A nanobody against a bacterial CoA-binding protein

The chemical problem at this site on a bacterial CoA-binding protein is how to cover a mixed surface. Nonpolar side chains from strand and helix lie beside loops bearing acidic groups and exposed backbone, and a binder has to bury the former without stranding the latter away from water or a partner.

The target sequence is: MGAKGPQTRIAVVGASTNPEKYGNIIVNNLKSKGYTVYPVNPKAKEIAGLRVYPSLAEVPRPVDVVNVVTPPPVSLKVLEEADRLGFPLIWFQEGSFDDKVLELLEKTRIEGIVEACIMVVTSWEGLPD

The starting nanobody is: DVQLVESGGGVVQPGGSLRLSCVASGYTSRIQIMGWYRQAPGKEREKVAHIVRKVLLVYADSAKGRFTISRDESKNTVYLQMNSLRPEDTAAYYCRAYELSPRKGYWGQGTLVTVSS

Here is the predicted structure of the unmutated complex.
Amino acid sequence: MGAKGPQTRIAVVGASTNPEKYGNIIVNNLKSKGYTVYPVNPKAKEIAGLRVYPSLAEVPRPVDVVNVVTPPPVSLKVLEEADRLGFPLIWFQEGSFDDKVLELLEKTRIEGIVEACIMVVTSWEGLPD
Amino acid sequence: DVQLVESGGGVVQPGGSLRLSCVASGYTSRIQIMGWYRQAPGKEREKVAHIVRKVLLVYADSAKGRFTISRDESKNTVYLQMNSLRPEDTAAYYCRAYELSPRKGYWGQGTLVTVSS
């Protein structure tokens, strides 16, 4: 075991070239923290200086976390794809899930997080108490 | 309720290594985050590291490159591998666990680490 563990690999579905969108803010935030980030967007080529993948199927493996910042109907399709492809952990940002997404998540083997923003819990200051 | 029990503390020479363990028991299914804090004599308690699930690791600047946090969710256990220990690492080390919804934290009783020649 070296001084550091393996680099955590995070796919960001709903990544955006628009710096005012959370899909851009999240990619930049996670990159600045030293995580390996795979932005996913069907049309963009580059986000935050990182290569963009057109779908989850094309993202290099392994992926430790699939972070989703899309509207709930899109998120439902992302969840179906993640389940089919066998991703181990999916993390829905605020506004990216609804009861249908949660209901489907319970029927999959994928572990899910919906209780917090990934940017907050990975910041040093983000854990109160 | 959740109980946290730390182990693995002790006395070690500078440059040495220790591995701390913390086992969670009770109603543990809602714990998303586990971590380590320390309190040196005369100082305030400070964060050392935390881990979200078993994959997202966050370290204090003082721990980077020397300490490694890991988690075995099947054993409800978090570990802190401490290498290249220095006298300034002498402290009581405390395990912490967090539920995120609702937000609720738990503390262990601590394990003492002494680094001296």
């Amino acid at each position: 075991m070296g001084a550091k563990g393996p680099q955590t690999r995070i796919a960001v579905v709903g990544a955006s070239t628009n710096p005012e969108k959370y899909g851009n803010i999240i990619v930049n935030n996670l990159k600045s923290k030293g995580y390996t980030v795979y932005p996913v967007n069907p049309k963009a080529k580059e986000i935050a200086g990182l290569r963009v993948y057109p779908s989850l199927a094309e993202v290099p493996r392994p992926v430790d976390v699939v972070n989703v910042v899309t509207p709930p109907p899109v998120s439902l399709k992302v969840l179906e794809e993640a389940d089919r492809l066998g991703f181990p952990l999916i993390w829905f940002q605020e506004g990216s899930f609804d009861d249908k997404v949660l209901e489907l998540l319970e029927k999959t083997r994928i572990e899910g997080i919906v209780e917090a923003c990934i940017m907050v819990v990975t910041s040093w200051e983000g854990l109160p108490d | 309720d959740v109980q946290l029990v730390e182990s693995g503390g002790g006395v070690v020479q500078p440059g040495g290594s220790l591995r701390l363990s913390c086992v969670a028991s009770g109603y543990t299914s809602r714990i998303q985050i586990m971590g380590w804090y320390r309190q040196a004599p005369g100082k305030e308690r400070e964060k050392v590291a935390h881990i979200v699930r078993k994959v997202l690791l966050v370290y204090a600047d003082s721990a980077k490159g020397r300490f490694t946090i890991s988690r075995d969710e099947s054993k409800n256990t978090v570990y802190l591998q401490m290498n290249s220990l220095r006298p300034e690492d002498t402290a009581a080390y405390y395990c912490r666990a967090y539920e995120l919804s609702p937000r609720k934290g738990y503390w262990g009783q601590g394990t003492l680490v002494t680094v001296s020649s």

All structures and mutational effects here are computed, not measured. Numbering is sequential along each chain and follows no antibody scheme. Each mutant is made from the parent sequence, meaning the best design so far.

Y59H, in CDR2, brings a loss in predicted engagement of the target. The tyrosine only grazes target W124, yet with histidine the complex cannot be modelled reliably. So slight a contact does not explain the loss, and Y59 stays.

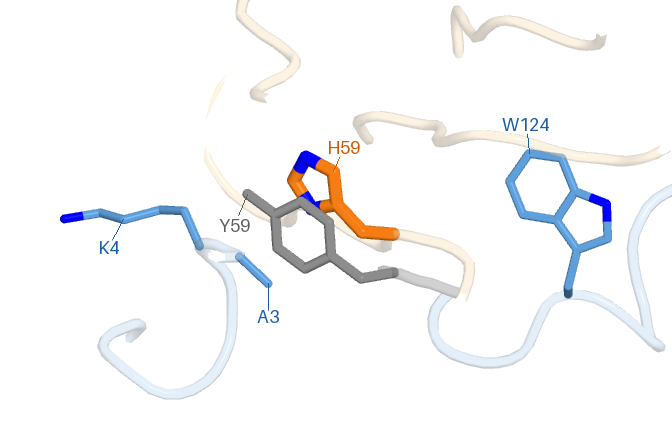
Y59H near target A3, K4 and W124, with the old side chain gray, the new one orange and target residues blue. The close-ups each come from a single predicted structure, whose polar contacts are dashed; only those that persist from model to model count as bonds in the text.

V58N, next door, has an unfavorable effect on predicted binding. Valine rests against target T122 and W124, while the mutant has no dependable placement. An amide is probably a poor substitute where a nonpolar group covers the tryptophan, so valine is kept.

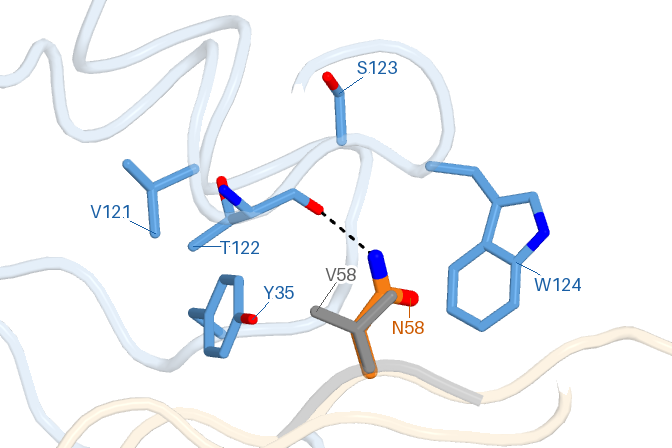
V58N with target Y35, V121, T122 and W124.

With Y98F in CDR3, binding is expected to stay flat. Either ring lies against target L127 and P128, but phenylalanine gives up a hydrogen bond to the P128 backbone. That bond appears to be worth little, and the parent sequence is unchanged.

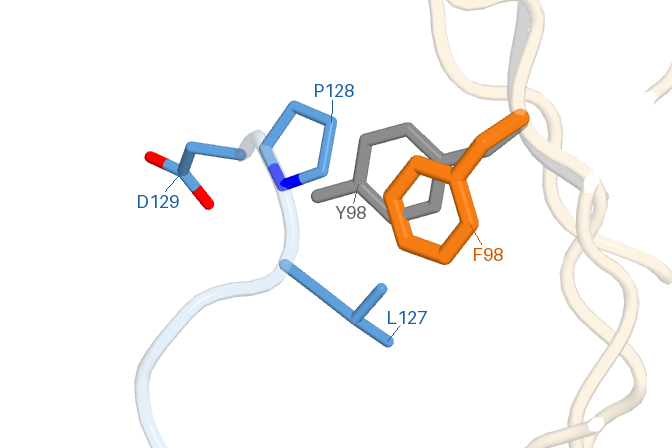
Y98F beside target L127, P128 and D129.

After R96K, also in CDR3, modelled binding is about the same. Arginine forms a salt bridge with target D129, whereas lysine touches D129 and hydrogen bonds to the backbone of target P128. One polar arrangement seems to replace another, and R96 stays.

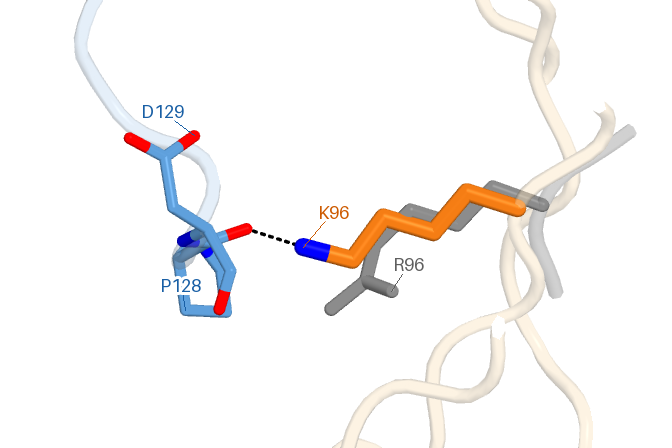
R96K with target P128 and D129.

The predicted outcome of L100S is a loss. This CDR3 leucine merely brushes target E115 and A116, but the serine mutant finds no convincing binding mode. The contacts leave this unexplained; perhaps leucine, which is retained, helps shape its own loop.

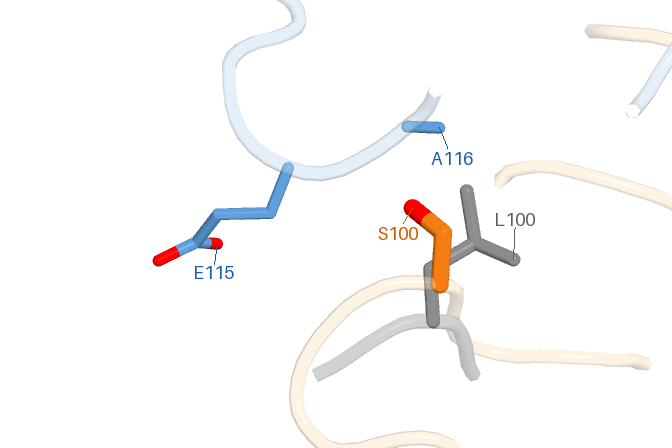
L100S near target E115 and A116.

S101M has essentially no effect on computed binding. Both side chains sit against target E115 from CDR3, and the longer methionine finds no additional partner. Serine remains.

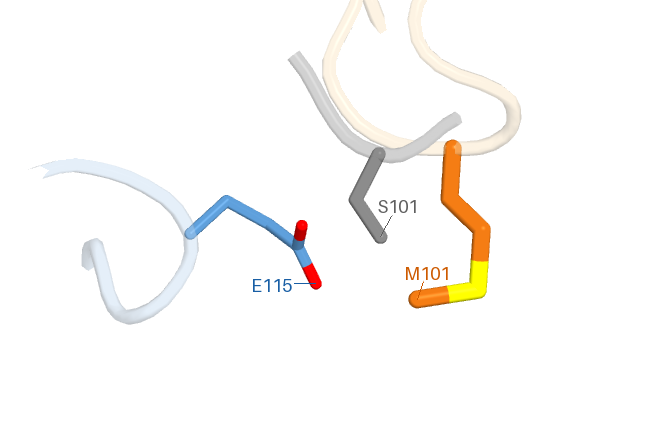
S101M beside target E115.

If Q32L is made in CDR1, predicted binding goes up. Glutamine hardly reaches target I113 and E115, while leucine settles against I113, plausibly a better match for that nonpolar strand residue. Elsewhere, binder L57 picks up target P6 and binder L100 picks up target P128. This mutant becomes the parent sequence.

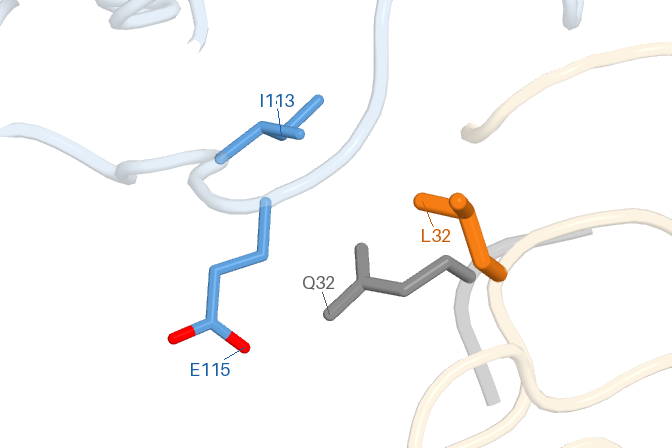
Q32L with target I113 and E115.

After V55F and L56F together in CDR2, modelled binding is greatly improved. Position 55 keeps its backbone hydrogen bond to target T8, and its new ring lies against T8, D64, V65 and L89. At 56, leucine already meets target T8, Y35, W91, I118 and T122, and phenylalanine adds I10 and V65. A close approach of like charges, binder E73 and target E111, also disappears. The rings probably fill this largely hydrophobic region more completely, though this mutant cannot divide the credit. Both are carried forward.

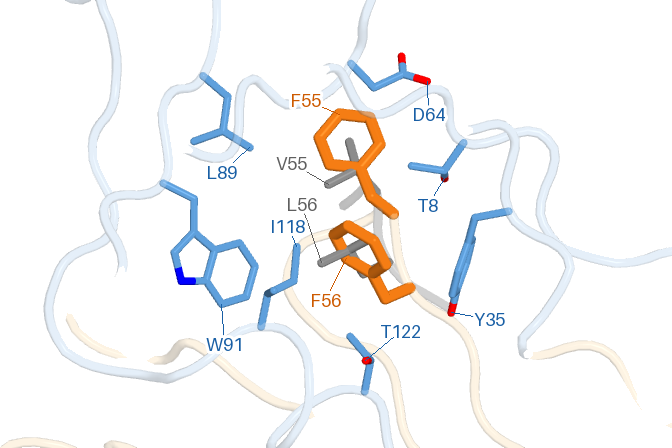
V55F and L56F among target T8, Y35, D64, L89, W91, I118 and T122.

Y98R leaves predicted engagement much as it was. Arginine keeps the contact with target L127 and forms a salt bridge to target D129, as binder R96 now also does, while binder H50 loses L127. The ion pairs may only repay the cost of removing their water. The mutation is not adopted.

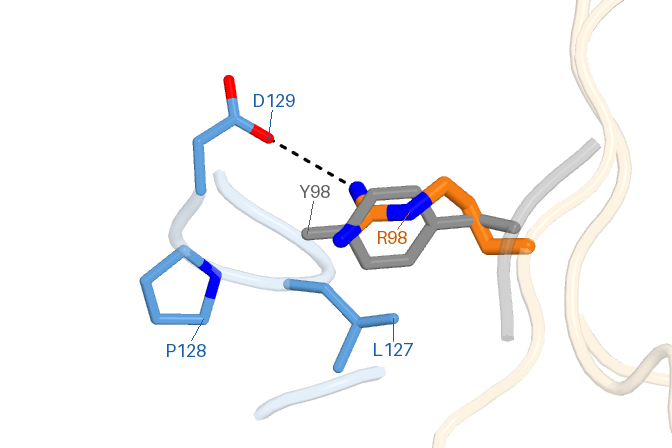
Y98R beside target L127, P128 and D129.

The computed effect of I33W in CDR1, combined with R96K, is unfavorable. Isoleucine touches target V121 and L127, but tryptophan holds only L127. Binder F55 also loses target V65, F56 loses target W91, and Y98 loses target L127. New polar contacts, including those from K96 to target P128 and D129, do not compensate. Since R96K alone is neutral in the starting design, I suspect the bulky tryptophan, although it is not tested alone. Neither mutation is kept.

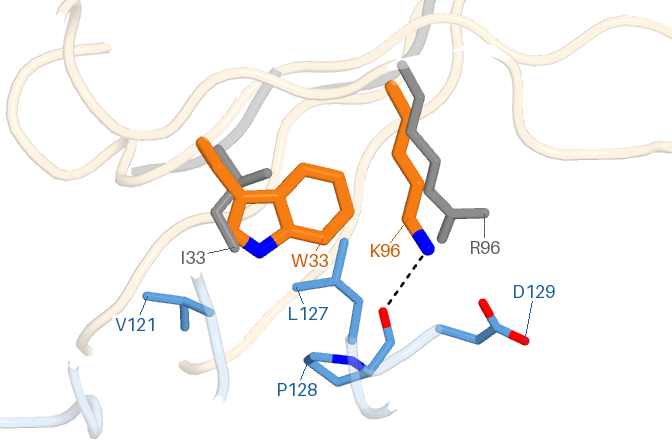
I33W and R96K with target V121, L127, P128 and D129.

With R53S and F56Y in CDR2, binding is expected to fall sharply. In the parent sequence, R53 pairs with target E111 and F56 sits among target I10, V65, W91 and their neighbors; the mutant cannot be placed with confidence. Burying a hydroxyl could be costly, as could shortening the arginine, and the effects cannot be separated here. Both mutations are dropped.

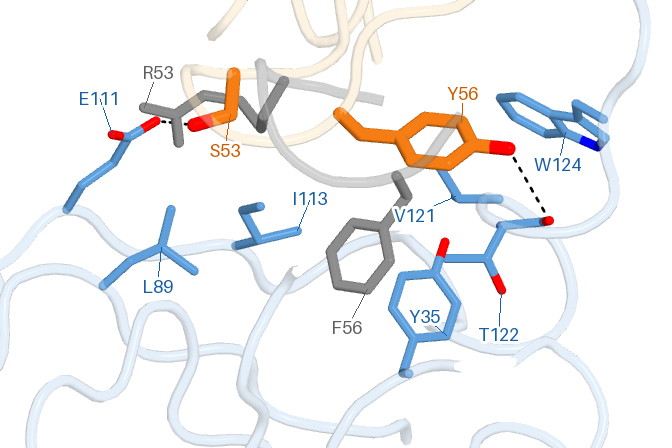
R53S and F56Y with target Y35, L89, E111, I113 and T122.

After the reversion F56L, predicted binding is much reduced. Leucine no longer reaches target I10 and V65, and binder F55 loses target V65 and L89 as well. The ring at 56 thus seems both to fill its own pocket and to seat its neighbor. F56 stays.

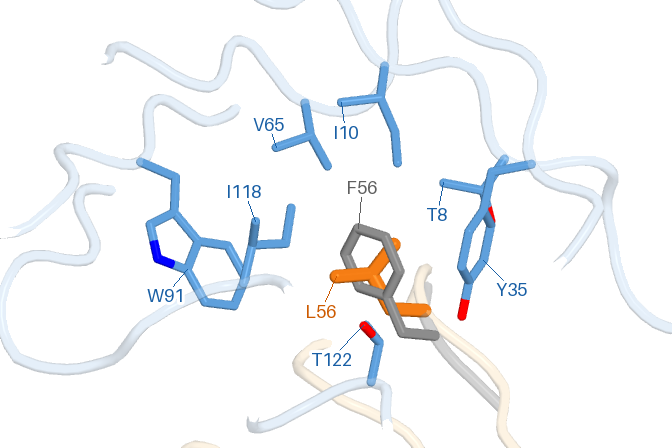
F56L among target T8, I10, Y35, V65, W91, I118 and T122.

The reversion F55V gives a loss in modelled engagement. Valine preserves the backbone bond to target T8 and touches L89, but gives up the packing against T8, D64 and V65, and binder E73 again approaches target E111. Both rings therefore contribute, with the larger penalty for removing F56. F55 is retained.

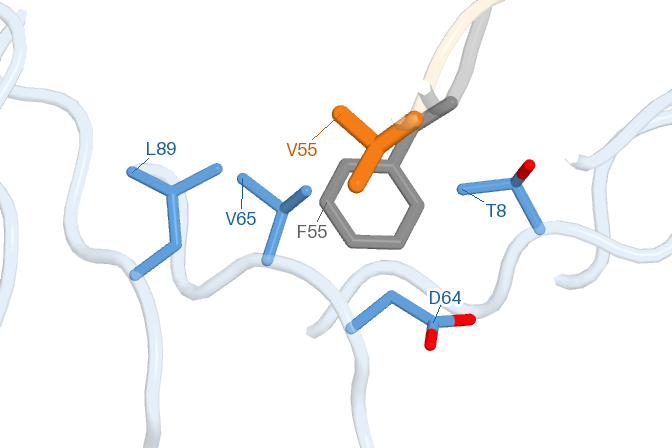
F55V with target T8, D64, V65 and L89.

V52L, in CDR2, has a strongly unfavorable effect on predicted binding. Leucine meets the same target residues as valine, W91 and V121, but binder F55 loses target V65, while binder Y59 and K64 acquire contacts near the target's N-terminus. The extra carbon may shift the nanobody on its site. Valine stays.

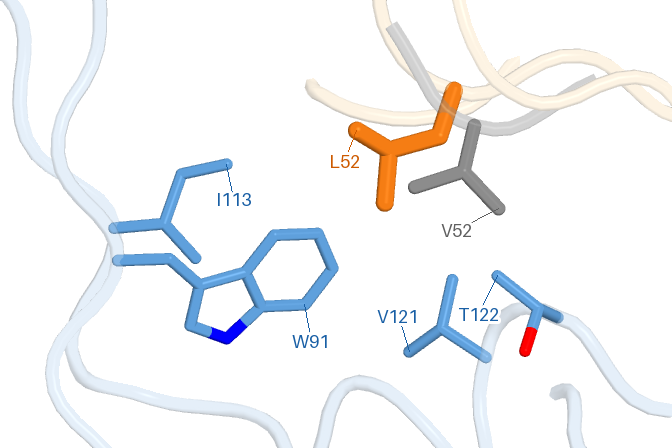
V52L with target W91, I113, V121 and T122.

If R53M is applied, computed binding stays level. The salt bridge to target E111 gives way to nonpolar contact with target L89 and I113, and binder R30 takes up salt bridges with target E111 and E115. The charge at 53 looks replaceable, at least with this compensation, but the parent sequence keeps arginine.

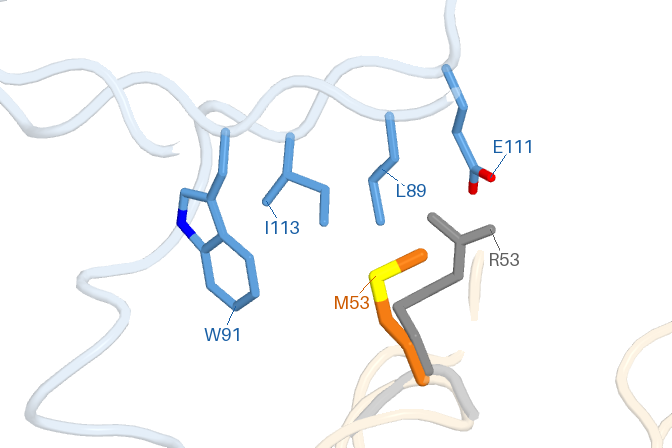
R53M with target L89, W91, E111 and I113.

After V52I, modelled binding is far weaker. Isoleucine retains target W91 and V121 and even adds T122, while binder Y98 loses target L127. These contacts hardly account for so large a drop. Still, leucine and isoleucine both add a carbon and both fare badly despite different branching, which suggests a tight size limit. V52 is kept.

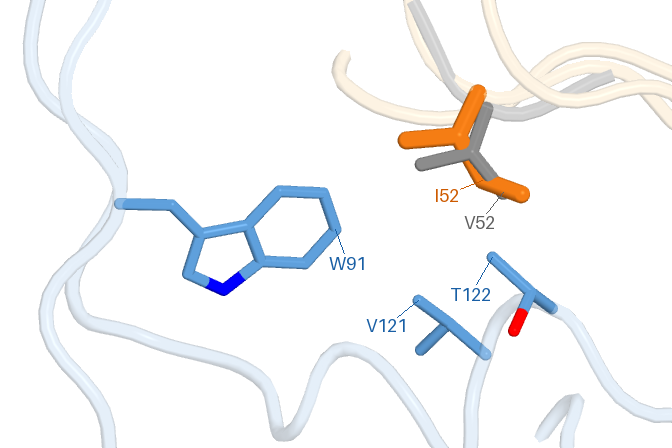
V52I beside target W91, V121 and T122.

The outcome of R103E, in CDR3, is a predicted improvement. Arginine only skims target P128, and glutamate makes no persistent contact with the target, but binder R96 now lies against target L127 and D129. The benefit is presumably indirect, perhaps through the conformation of CDR3, since added negative charge is no obvious match for this acidic site. The mutant becomes the parent sequence.

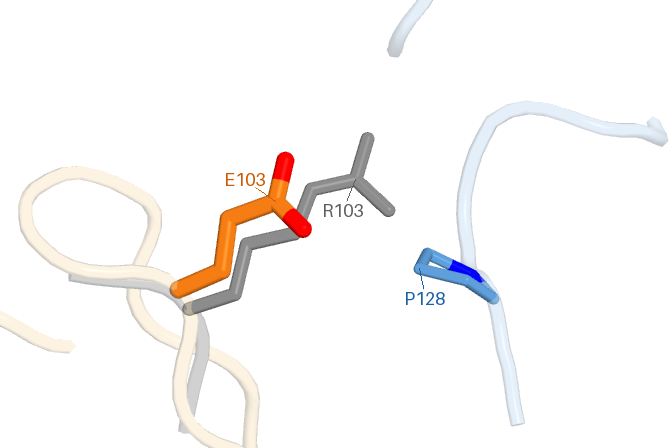
R103E near target P128.

L57I, in CDR2, has no appreciable effect on predicted binding. The backbone hydrogen bond to target Y35 survives, contacts with target G5 and P6 are lost, and binder K47 gains a hydrogen bond to the backbone of target L127. The main chain may matter more here than side-chain shape. Leucine stays.

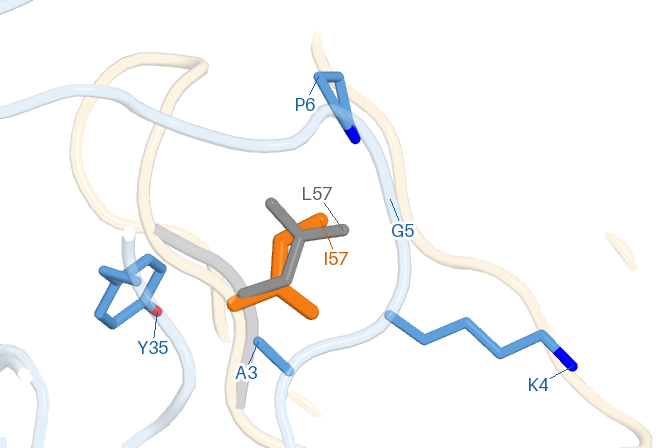
L57I with target G5, P6 and Y35.

The best design overall carries Q32L, V55F, L56F and R103E. It is predicted to bind far better than the starting nanobody, and its interface is modelled with confidence.

Its sequence is: DVQLVESGGGVVQPGGSLRLSCVASGYTSRILIMGWYRQAPGKEREKVAHIVRKFFLVYADSAKGRFTISRDESKNTVYLQMNSLRPEDTAAYYCRAYELSPEKGYWGQGTLVTVSS

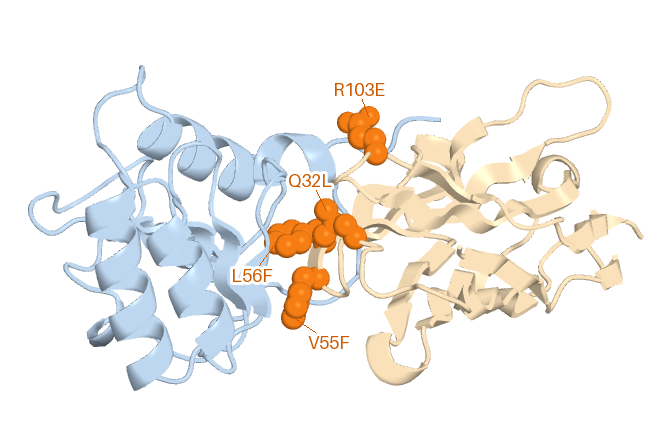
The whole final complex, with the target pale blue, the binder pale orange and side chains that differ from the start as orange spheres.

For this target, the predictions favor a closely fitted hydrophobic CDR2. They prefer phenylalanine at 56, reaching target I10 and V65, another at 55 against target V65 and L89, a small valine at 52 over target W91 and V121, and a nonpolar residue at 58 beside target W124. Backbone hydrogen bonds from binder 55 and 57 accompany this packing. Around it, they favor leucine at 32 against target I113 and glutamate over arginine at 103, while binder 53, 57, 96, 98 and 101 each accept some substitution without gain.

The predictions argue against enlarging binder 52, shrinking either CDR2 phenylalanine, or making 58 polar, and less certainly against tryptophan at 33 or serine at 53 paired with tyrosine at 56. Extra salt bridges to target D129 bring no evident benefit, and binder Y59 and L100 appear worth keeping even though they touch the target only lightly.